The target was a PDZ domain-containing protein from Flavobacteriales.

Target sequence: MNNELPQFKVTLGIMPNYADTKDGMLIDGVSENRPAALAGIRAGDVLTRIGSCEVTEIYSYMNCLSKVNPGDELPITVLRDGEELTVNVKF

Starting binder sequence: SPRLYLIVMTLIVEYLSQNPHLLGKRQREIDLVIDDIKKRFPNSPVAREILRWFERELRKIEAAQ

Predicted complex (target, then binder):
Amino acid sequence: MNNELPQFKVTLGIMPNYADTKDGMLIDGVSENRPAALAGIRAGDVLTRIGSCEVTEIYSYMNCLSKVNPGDELPITVLRDGEELTVNVKF
Amino acid sequence: SPRLYLIVMTLIVEYLSQNPHLLGKRQREIDLVIDDIKKRFPNSPVAREILRWFERELRKIEAAQ
């Protein structure tokens, strides 16, 4: 086992794009039946906020995610087609 | 720091474990992140270990299909 792996209490079920194109974290894909997909988040969305935590790129995404506990229900904000969309996500 | 790539690659492995049929379709994204860590950290033993781990995980996903 690789003991250097990041520890996640929860995950959204997304594939990130780590290139900065949209002042947030671009989502390249979502896994079926995981928190992001169940909340209506889609590939092409740019993740900008998890609860009160601002997401500007993958490091801030990981920092925001580290504050979330299993069973938390939080608003998540994405940009989609130039518009902000806030969805309620249950982890 | 090579830690960025460990984070990115961990998230990629998680996604592809959940969607193993997409491994081939995502090969370009996989190749780009591999090439990027090699270019930015050509002489880092830590980066080499991360790459070895990543390639091993991808082979596991491929074999599970």

All structures and binding effects described here were predicted by computation, not measured.

The first candidate changed binder leucine 11 to isoleucine and glutamate 14 to glutamine. Leu11 had rested against the target's Phe8, Pro16, Ile58 and Tyr61, while Glu14 hydrogen-bonded to its Thr11. Binding was expected to be much weaker than with the parent sequence. No reliable complex emerged; branching near the helix backbone or the lost charge may have been responsible.

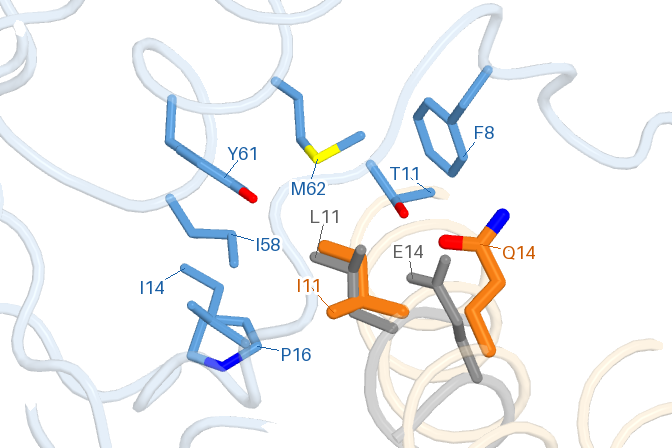
Leucine 11 to isoleucine and glutamate 14 to glutamine (old side chains gray, new orange), with target Phe8, Thr11 and Tyr61 (blue). Only one of the repeated predictions is pictured each time, with dashes for its possible hydrogen bonds; a bond that most other predictions lack is treated as absent in the text.

Next came valine 8 to isoleucine and tyrosine 15 to tryptophan. Val8 had touched target Tyr18 and Ile58, and Tyr15 had covered target Ile14, Met15, Gly29 and Val30. With both replacements, predicted binding was far poorer. The binder found no definite position, perhaps because the larger side chains crowded the interface.

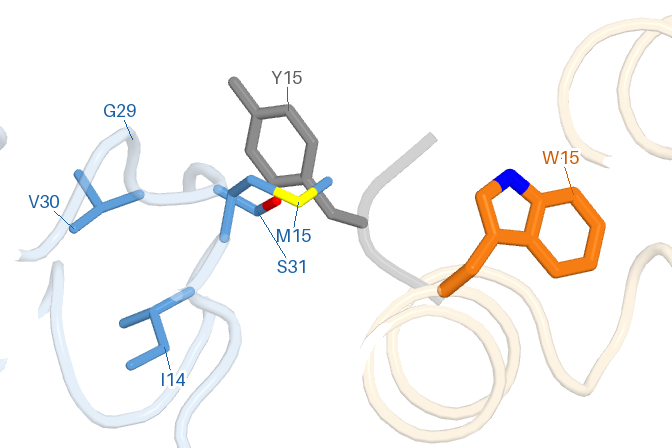
Tyrosine 15 to tryptophan, beside target Ile14, Met15 and Val30.

Isoleucine 12 to tyrosine, arginine 26 to glutamine and glutamate 29 to asparagine altered three residues touching target Met15. Arg26 had also hydrogen-bonded to the backbone of target Asp28, whose charge lay near binder Glu29. Modelled binding went down. With the placement uncertain, no single replacement could be blamed.

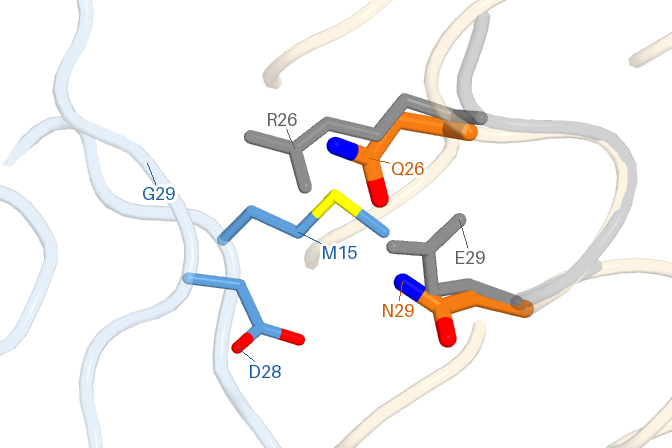
Arginine 26 to glutamine and glutamate 29 to asparagine, overlaid on the parent structure near target Met15 and Asp28.

Serine 1 to histidine and isoleucine 7 to arginine accompanied leucine 11 to isoleucine. Ser1 had grazed target Tyr59; Ile7 had met target Ile58, Tyr59 and Met62, beside the patch under binder Leu11. Together they severely impaired predicted binding. No dependable arrangement appeared, plausibly because burying arginine against nonpolar groups is costly.

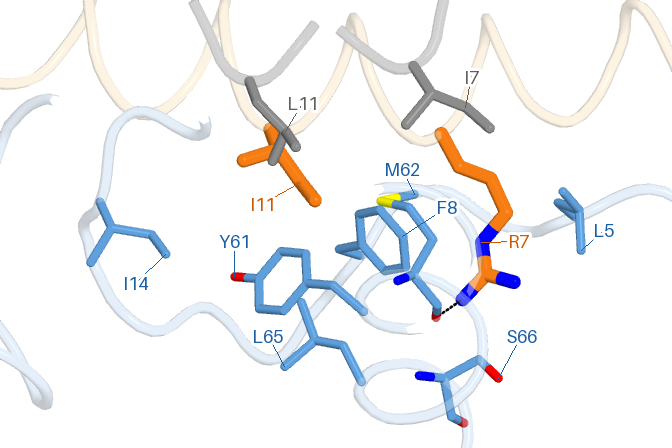
Isoleucine 7 to arginine and leucine 11 to isoleucine, near target Phe8, Tyr61 and Met62.

Leucine 6 to glutamine was paired with aspartate 36 to serine. Leu6 had touched target Pro6, and Asp36 had hydrogen-bonded to target Tyr18. The computed effect was strongly unfavorable. The complex was poorly defined; glutamine may have weakened a nonpolar contact, or serine fallen short of its partner.

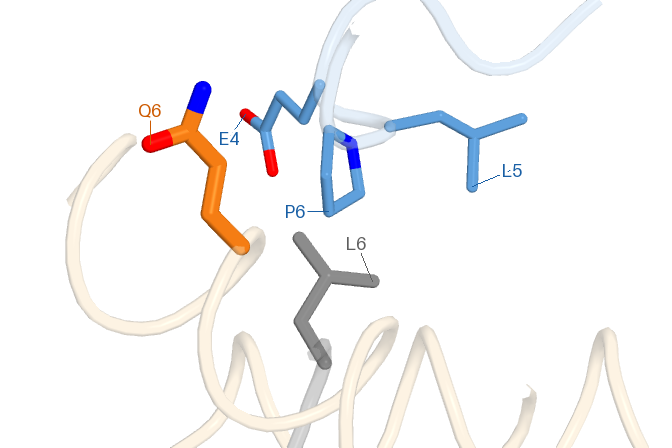
Leucine 6 to glutamine, overlaid on the parent structure near target Leu5 and Pro6.

Another candidate changed tyrosine 15 to methionine and glutamine 18 to tyrosine. Tyr15 had occupied the patch around target Val30, while Gln18 hydrogen-bonded to target Ser31 and touched Arg34. The computed verdict was highly beneficial, and this became the parent sequence. Binder Met15 contacted target Met15 and Ser31, binder Tyr18 lay against target Arg34, and binder Asn19 gained a hydrogen bond to the backbone of target Glu32. An aromatic ring beside arginine may have helped, although neither replacement was tested alone.

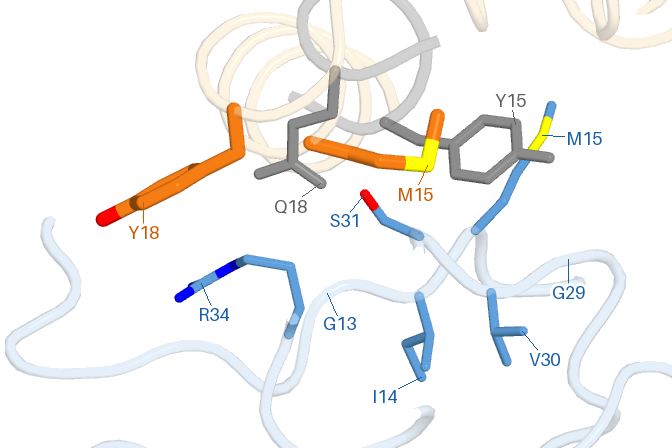
Tyrosine 15 to methionine and glutamine 18 to tyrosine, with target Met15, Ser31 and Arg34.

Leucine 11 to isoleucine was then combined with glutamate 29 to tryptophan. Leu11 had contacted target Phe8, Pro16 and Met62, and Glu29 target Met15. Expected binding was far weaker than the new parent's, with no credible placement. All three candidates carrying Ile11 had fared badly, suggesting, without proving, that its shape fitted poorly.

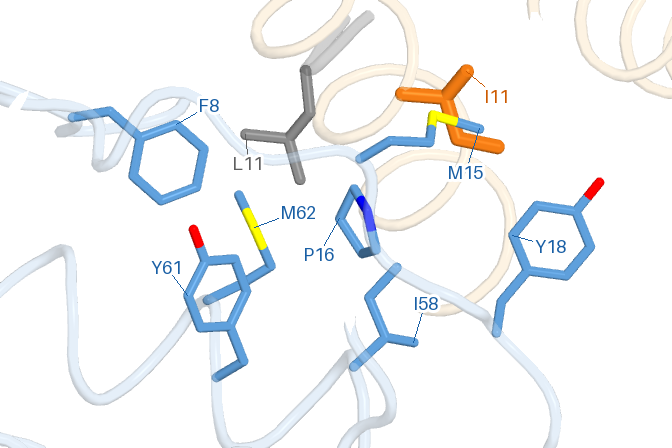
Leucine 11 to isoleucine, among target Phe8, Pro16 and Met62.

Isoleucine 12 to tyrosine, asparagine 19 to glutamine and valine 33 to alanine followed. Ile12 and Val33 had touched target Met15 and Tyr18, respectively, and Asn19 had hydrogen-bonded to target Ser31 and Glu32. With these made, binding was predicted to be much poorer. The interface was unresolved; added bulk at position 12 was one possible cause.

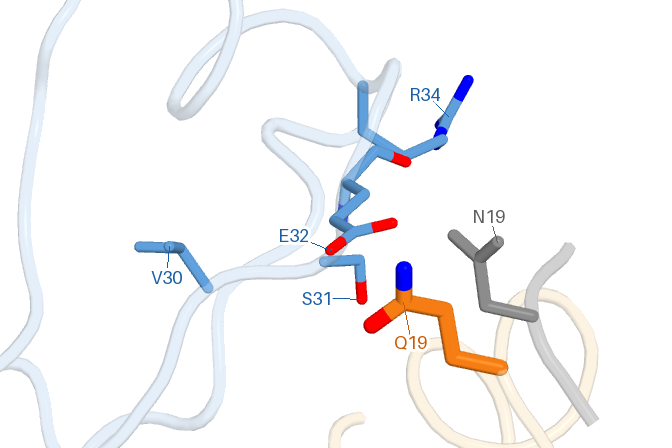
Asparagine 19 to glutamine, near target Ser31 and Glu32.

Glutamate 14 to tyrosine came with arginine 26 to methionine. Glu14 had hydrogen-bonded to target Thr11 and formed a salt bridge with Arg34, whereas Arg26 only brushed the surface around target Asp28. Modelled binding fell sharply. No clear complex formed, possibly reflecting the lost charge pair.

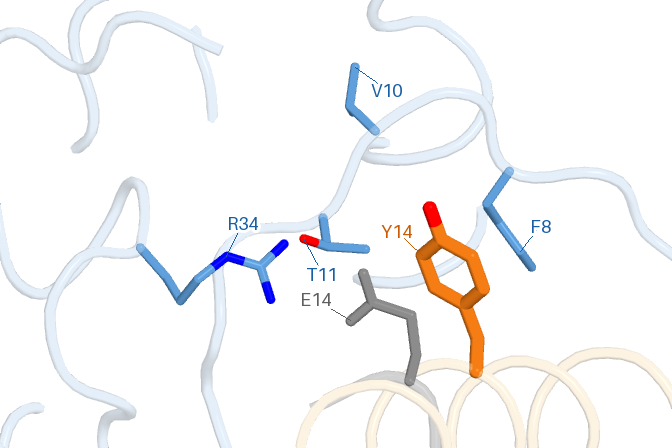
Glutamate 14 to tyrosine, beside target Thr11 and Arg34.

The next replacements were threonine 10 to leucine and tyrosine 18 to glutamate. Thr10 had touched target Pro6 and Phe8, and binder Tyr18 target Arg34. Introduced into the parent sequence, they greatly impaired predicted binding. Glutamate might have paired with arginine, but no trustworthy structure was available to explain the result.

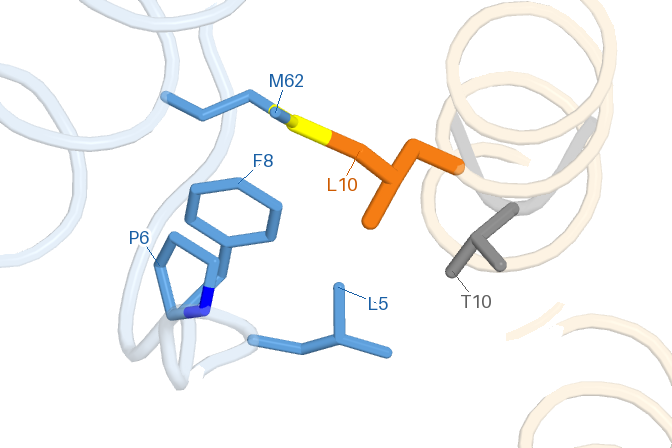
Threonine 10 to leucine, near target Pro6 and Phe8.

Arginine 3 to tyrosine, leucine 11 to tryptophan and histidine 21 to tyrosine were tried together. Arg3 had grazed target Tyr59, Leu11 had met target Phe8, Pro16 and Met62, and His21 target Glu32. The predicted effect was very unfavorable. The binder lacked a settled position, perhaps because tryptophan was too large for the site.

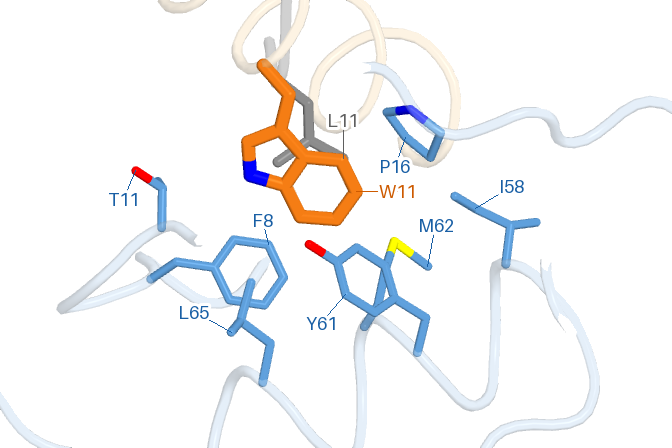
Leucine 11 to tryptophan, among target Phe8, Pro16 and Tyr61.

Leucine 4 to valine and isoleucine 7 to methionine involved two neighbors of target Tyr59. Leu4 had also touched target Tyr18, and Ile7 target Ile58 and Met62. The computed verdict was strongly detrimental. No convincing complex remained, suggesting that shape mattered here as well as hydrophobicity.

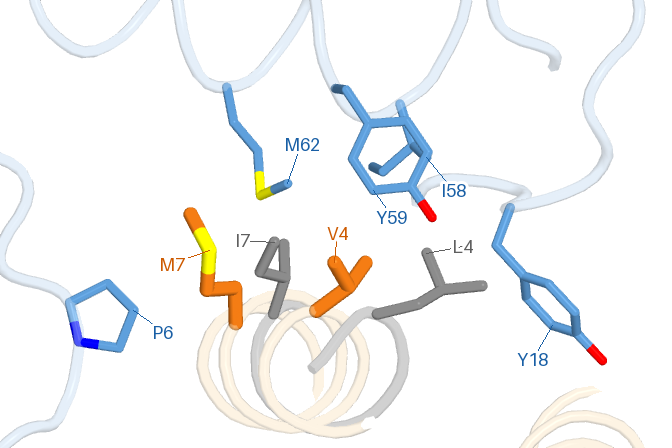
Leucine 4 to valine and isoleucine 7 to methionine, with target Ile58, Tyr59 and Met62.

A further candidate changed tyrosine 5 to phenylalanine, leucine 11 to glutamate and methionine 15 to tyrosine. On the target, the old residues had touched, respectively, Tyr18; Phe8, Pro16 and Met62; and Met15 and Ser31. Binding was expected to be stronger, and this became the parent sequence.

The binder shifted, bringing Phe5 onto target Tyr59 and Met62, while Tyr15 regained its original patch. Glu11 hydrogen-bonded to target Tyr61 and the backbone of target Leu12, Gly13 and Ile14. PDZ domains typically hold a peptide's terminal carboxylate with backbone amides, and glutamate plausibly imitated that group, although its contribution was not isolated.

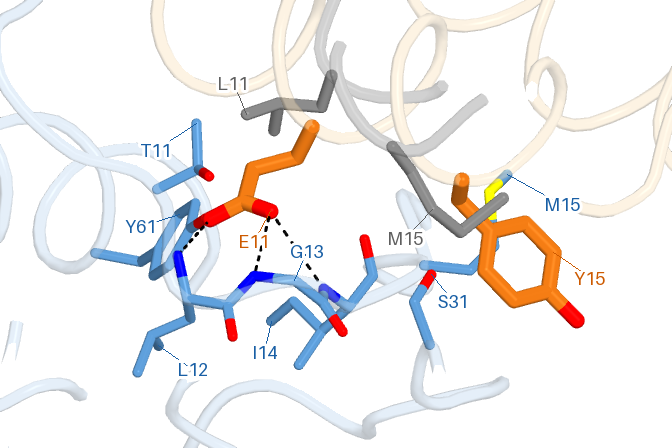
Leucine 11 to glutamate and methionine 15 to tyrosine, with target Leu12, Gly13, Ile14 and Tyr61.

Tyrosine 15 to isoleucine was coupled with glutamate 29 to lysine. Tyr15 had covered target Ile14, Met15, Gly29 and Val30; Glu29 had touched target Met15 near Asp28. With these replacements, predicted binding was far poorer. Lys29 formed a salt bridge with target Asp28, but Ile15 missed target Ile14, and binder Ile7 and Val8 lost contacts. The lost packing apparently outweighed the charge pair.

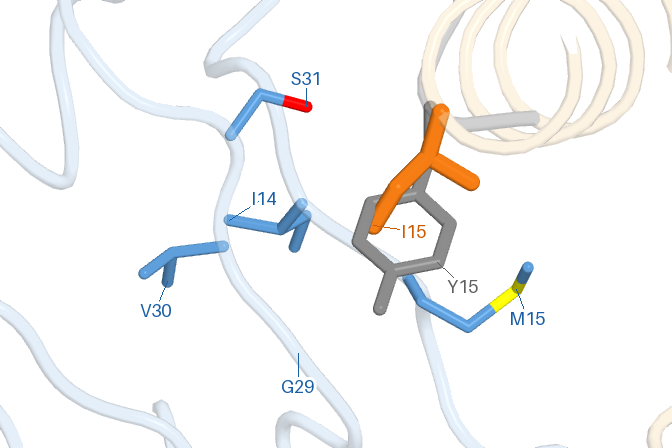
Tyrosine 15 to isoleucine, beside target Ile14, Met15 and Val30.

Phenylalanine 5 to methionine, aspartate 36 to valine and isoleucine 50 to leucine came next. Phe5 had touched target Tyr59 and Met62, Asp36 had hydrogen-bonded to target Tyr18 and Tyr59, and Ile50 had met target Leu5. Modelled binding dropped steeply. Leu50 kept its contact, but Met5 retained only target Met62, and Val36 touched both tyrosines without hydrogen bonds. Either loss could have mattered.

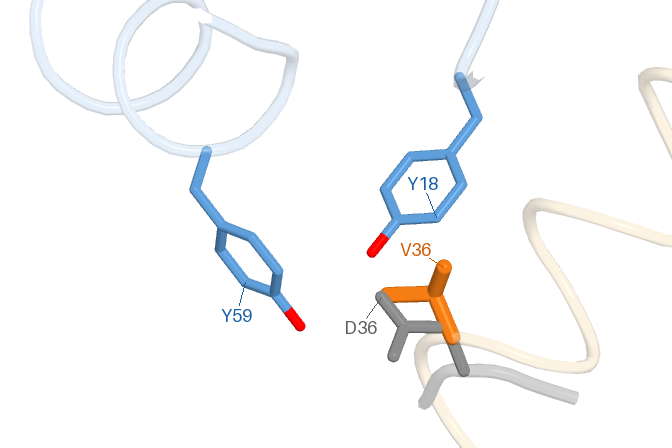
Aspartate 36 to valine, with target Tyr18 and Tyr59.

Glutamate 14 to threonine, tyrosine 15 to histidine and valine 33 to methionine were combined. Glu14 had engaged target Thr11 and Arg34, Tyr15 the patch including target Ile14, and Val33 target Tyr18. They markedly impaired predicted binding. Met33 kept its partner, His15 exchanged target Ile14 for a hydrogen bond to Ser31, and Thr14 made no lasting contact. The missing salt bridge probably contributed.

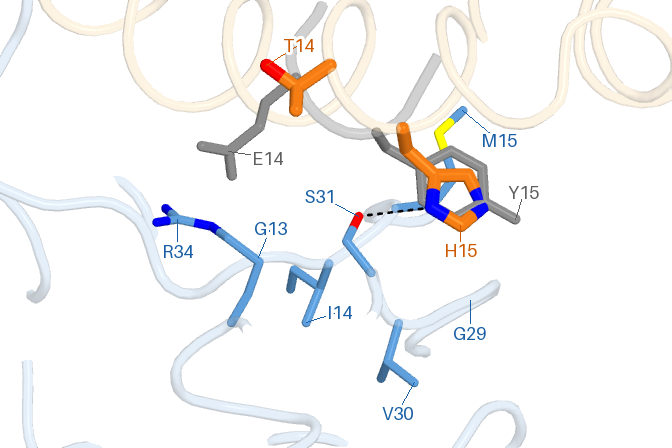
Glutamate 14 to threonine and tyrosine 15 to histidine, near target Ile14, Ser31 and Arg34.

Valine 33 to tyrosine and tryptophan 53 to phenylalanine replaced residues touching target Tyr18 and Leu5, respectively. The computed effect was unfavorable. Tyr33 kept its partner, while Phe53 met target Met1 instead. Contacts elsewhere were both gained and lost, leaving the cause unclear.

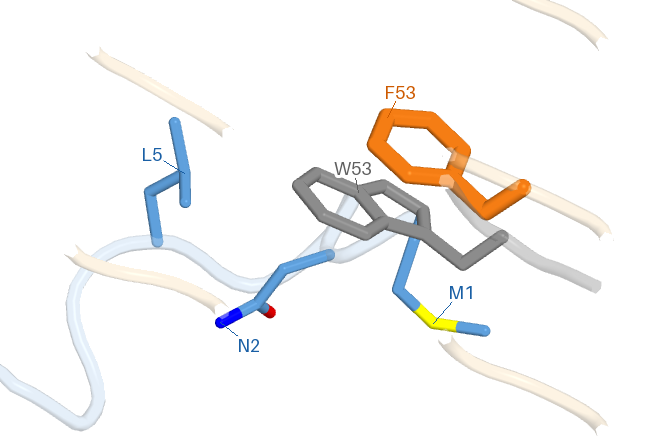
Tryptophan 53 to phenylalanine, near target Met1 and Leu5.

Arginine 26 to glutamine and glutamate 29 to asparagine were then made as a pair. Both old residues had touched target Met15; Arg26 had formed a salt bridge and backbone hydrogen bond with target Asp28, close to binder Glu29. The computed verdict was beneficial, and both were retained. Gln26 kept only the methionine contact, while Asn29 hydrogen-bonded to target Asp28 and the backbone of target Pro16 and Tyr18. Trading repulsion for hydrogen bonds probably helped. The pair's earlier setback might have reflected the accompanying Tyr12 or the different parent sequence.

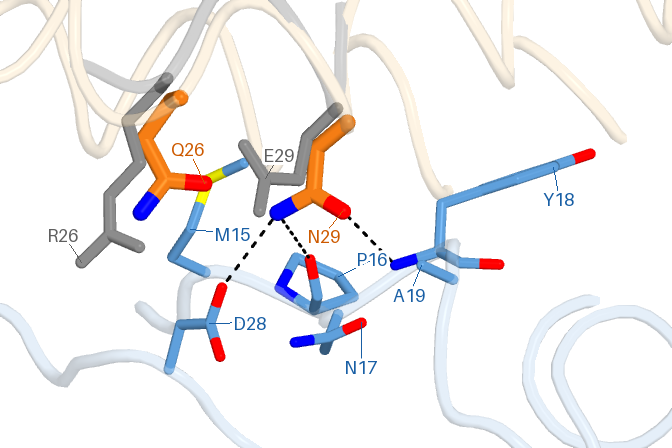
Arginine 26 to glutamine and glutamate 29 to asparagine, with target Met15, Pro16, Tyr18 and Asp28.

This candidate was the best overall, with predicted binding far better than the starting design's: SPRLFLIVMTEIVEYLSYNPHLLGKQQRNIDLVIDDIKKRFPNSPVAREILRWFERELRKIEAAQ

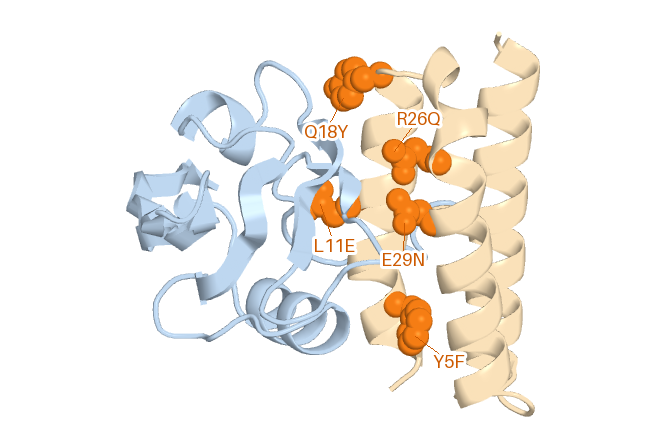
The final complex, with the target pale blue, the binder pale orange and side chains differing from the start as orange spheres.

The predictions favored a binder with glutamate at position 11, facing the target's Leu12 to Ile14 backbone and Tyr61. Nearby, nonpolar binder residues 4 to 8 covered target Phe8, Tyr59 and Met62, and binder Tyr15 filled the patch around target Val30, although methionine had served in an earlier parent. Acidic side chains suited position 14, opposite target Arg34, and position 36, opposite target Tyr18 and Tyr59. Neutral amides suited positions 26 and 29 in the final setting. Binder Tyr18 was carried forward but ended without a clear contact. The predictions disfavored candidates with isoleucine or tryptophan at 11, tyrosine at 12, arginine at 7, tryptophan, isoleucine or histidine at 15, or no carboxylate at 14 or 36, though each was tested only alongside other replacements.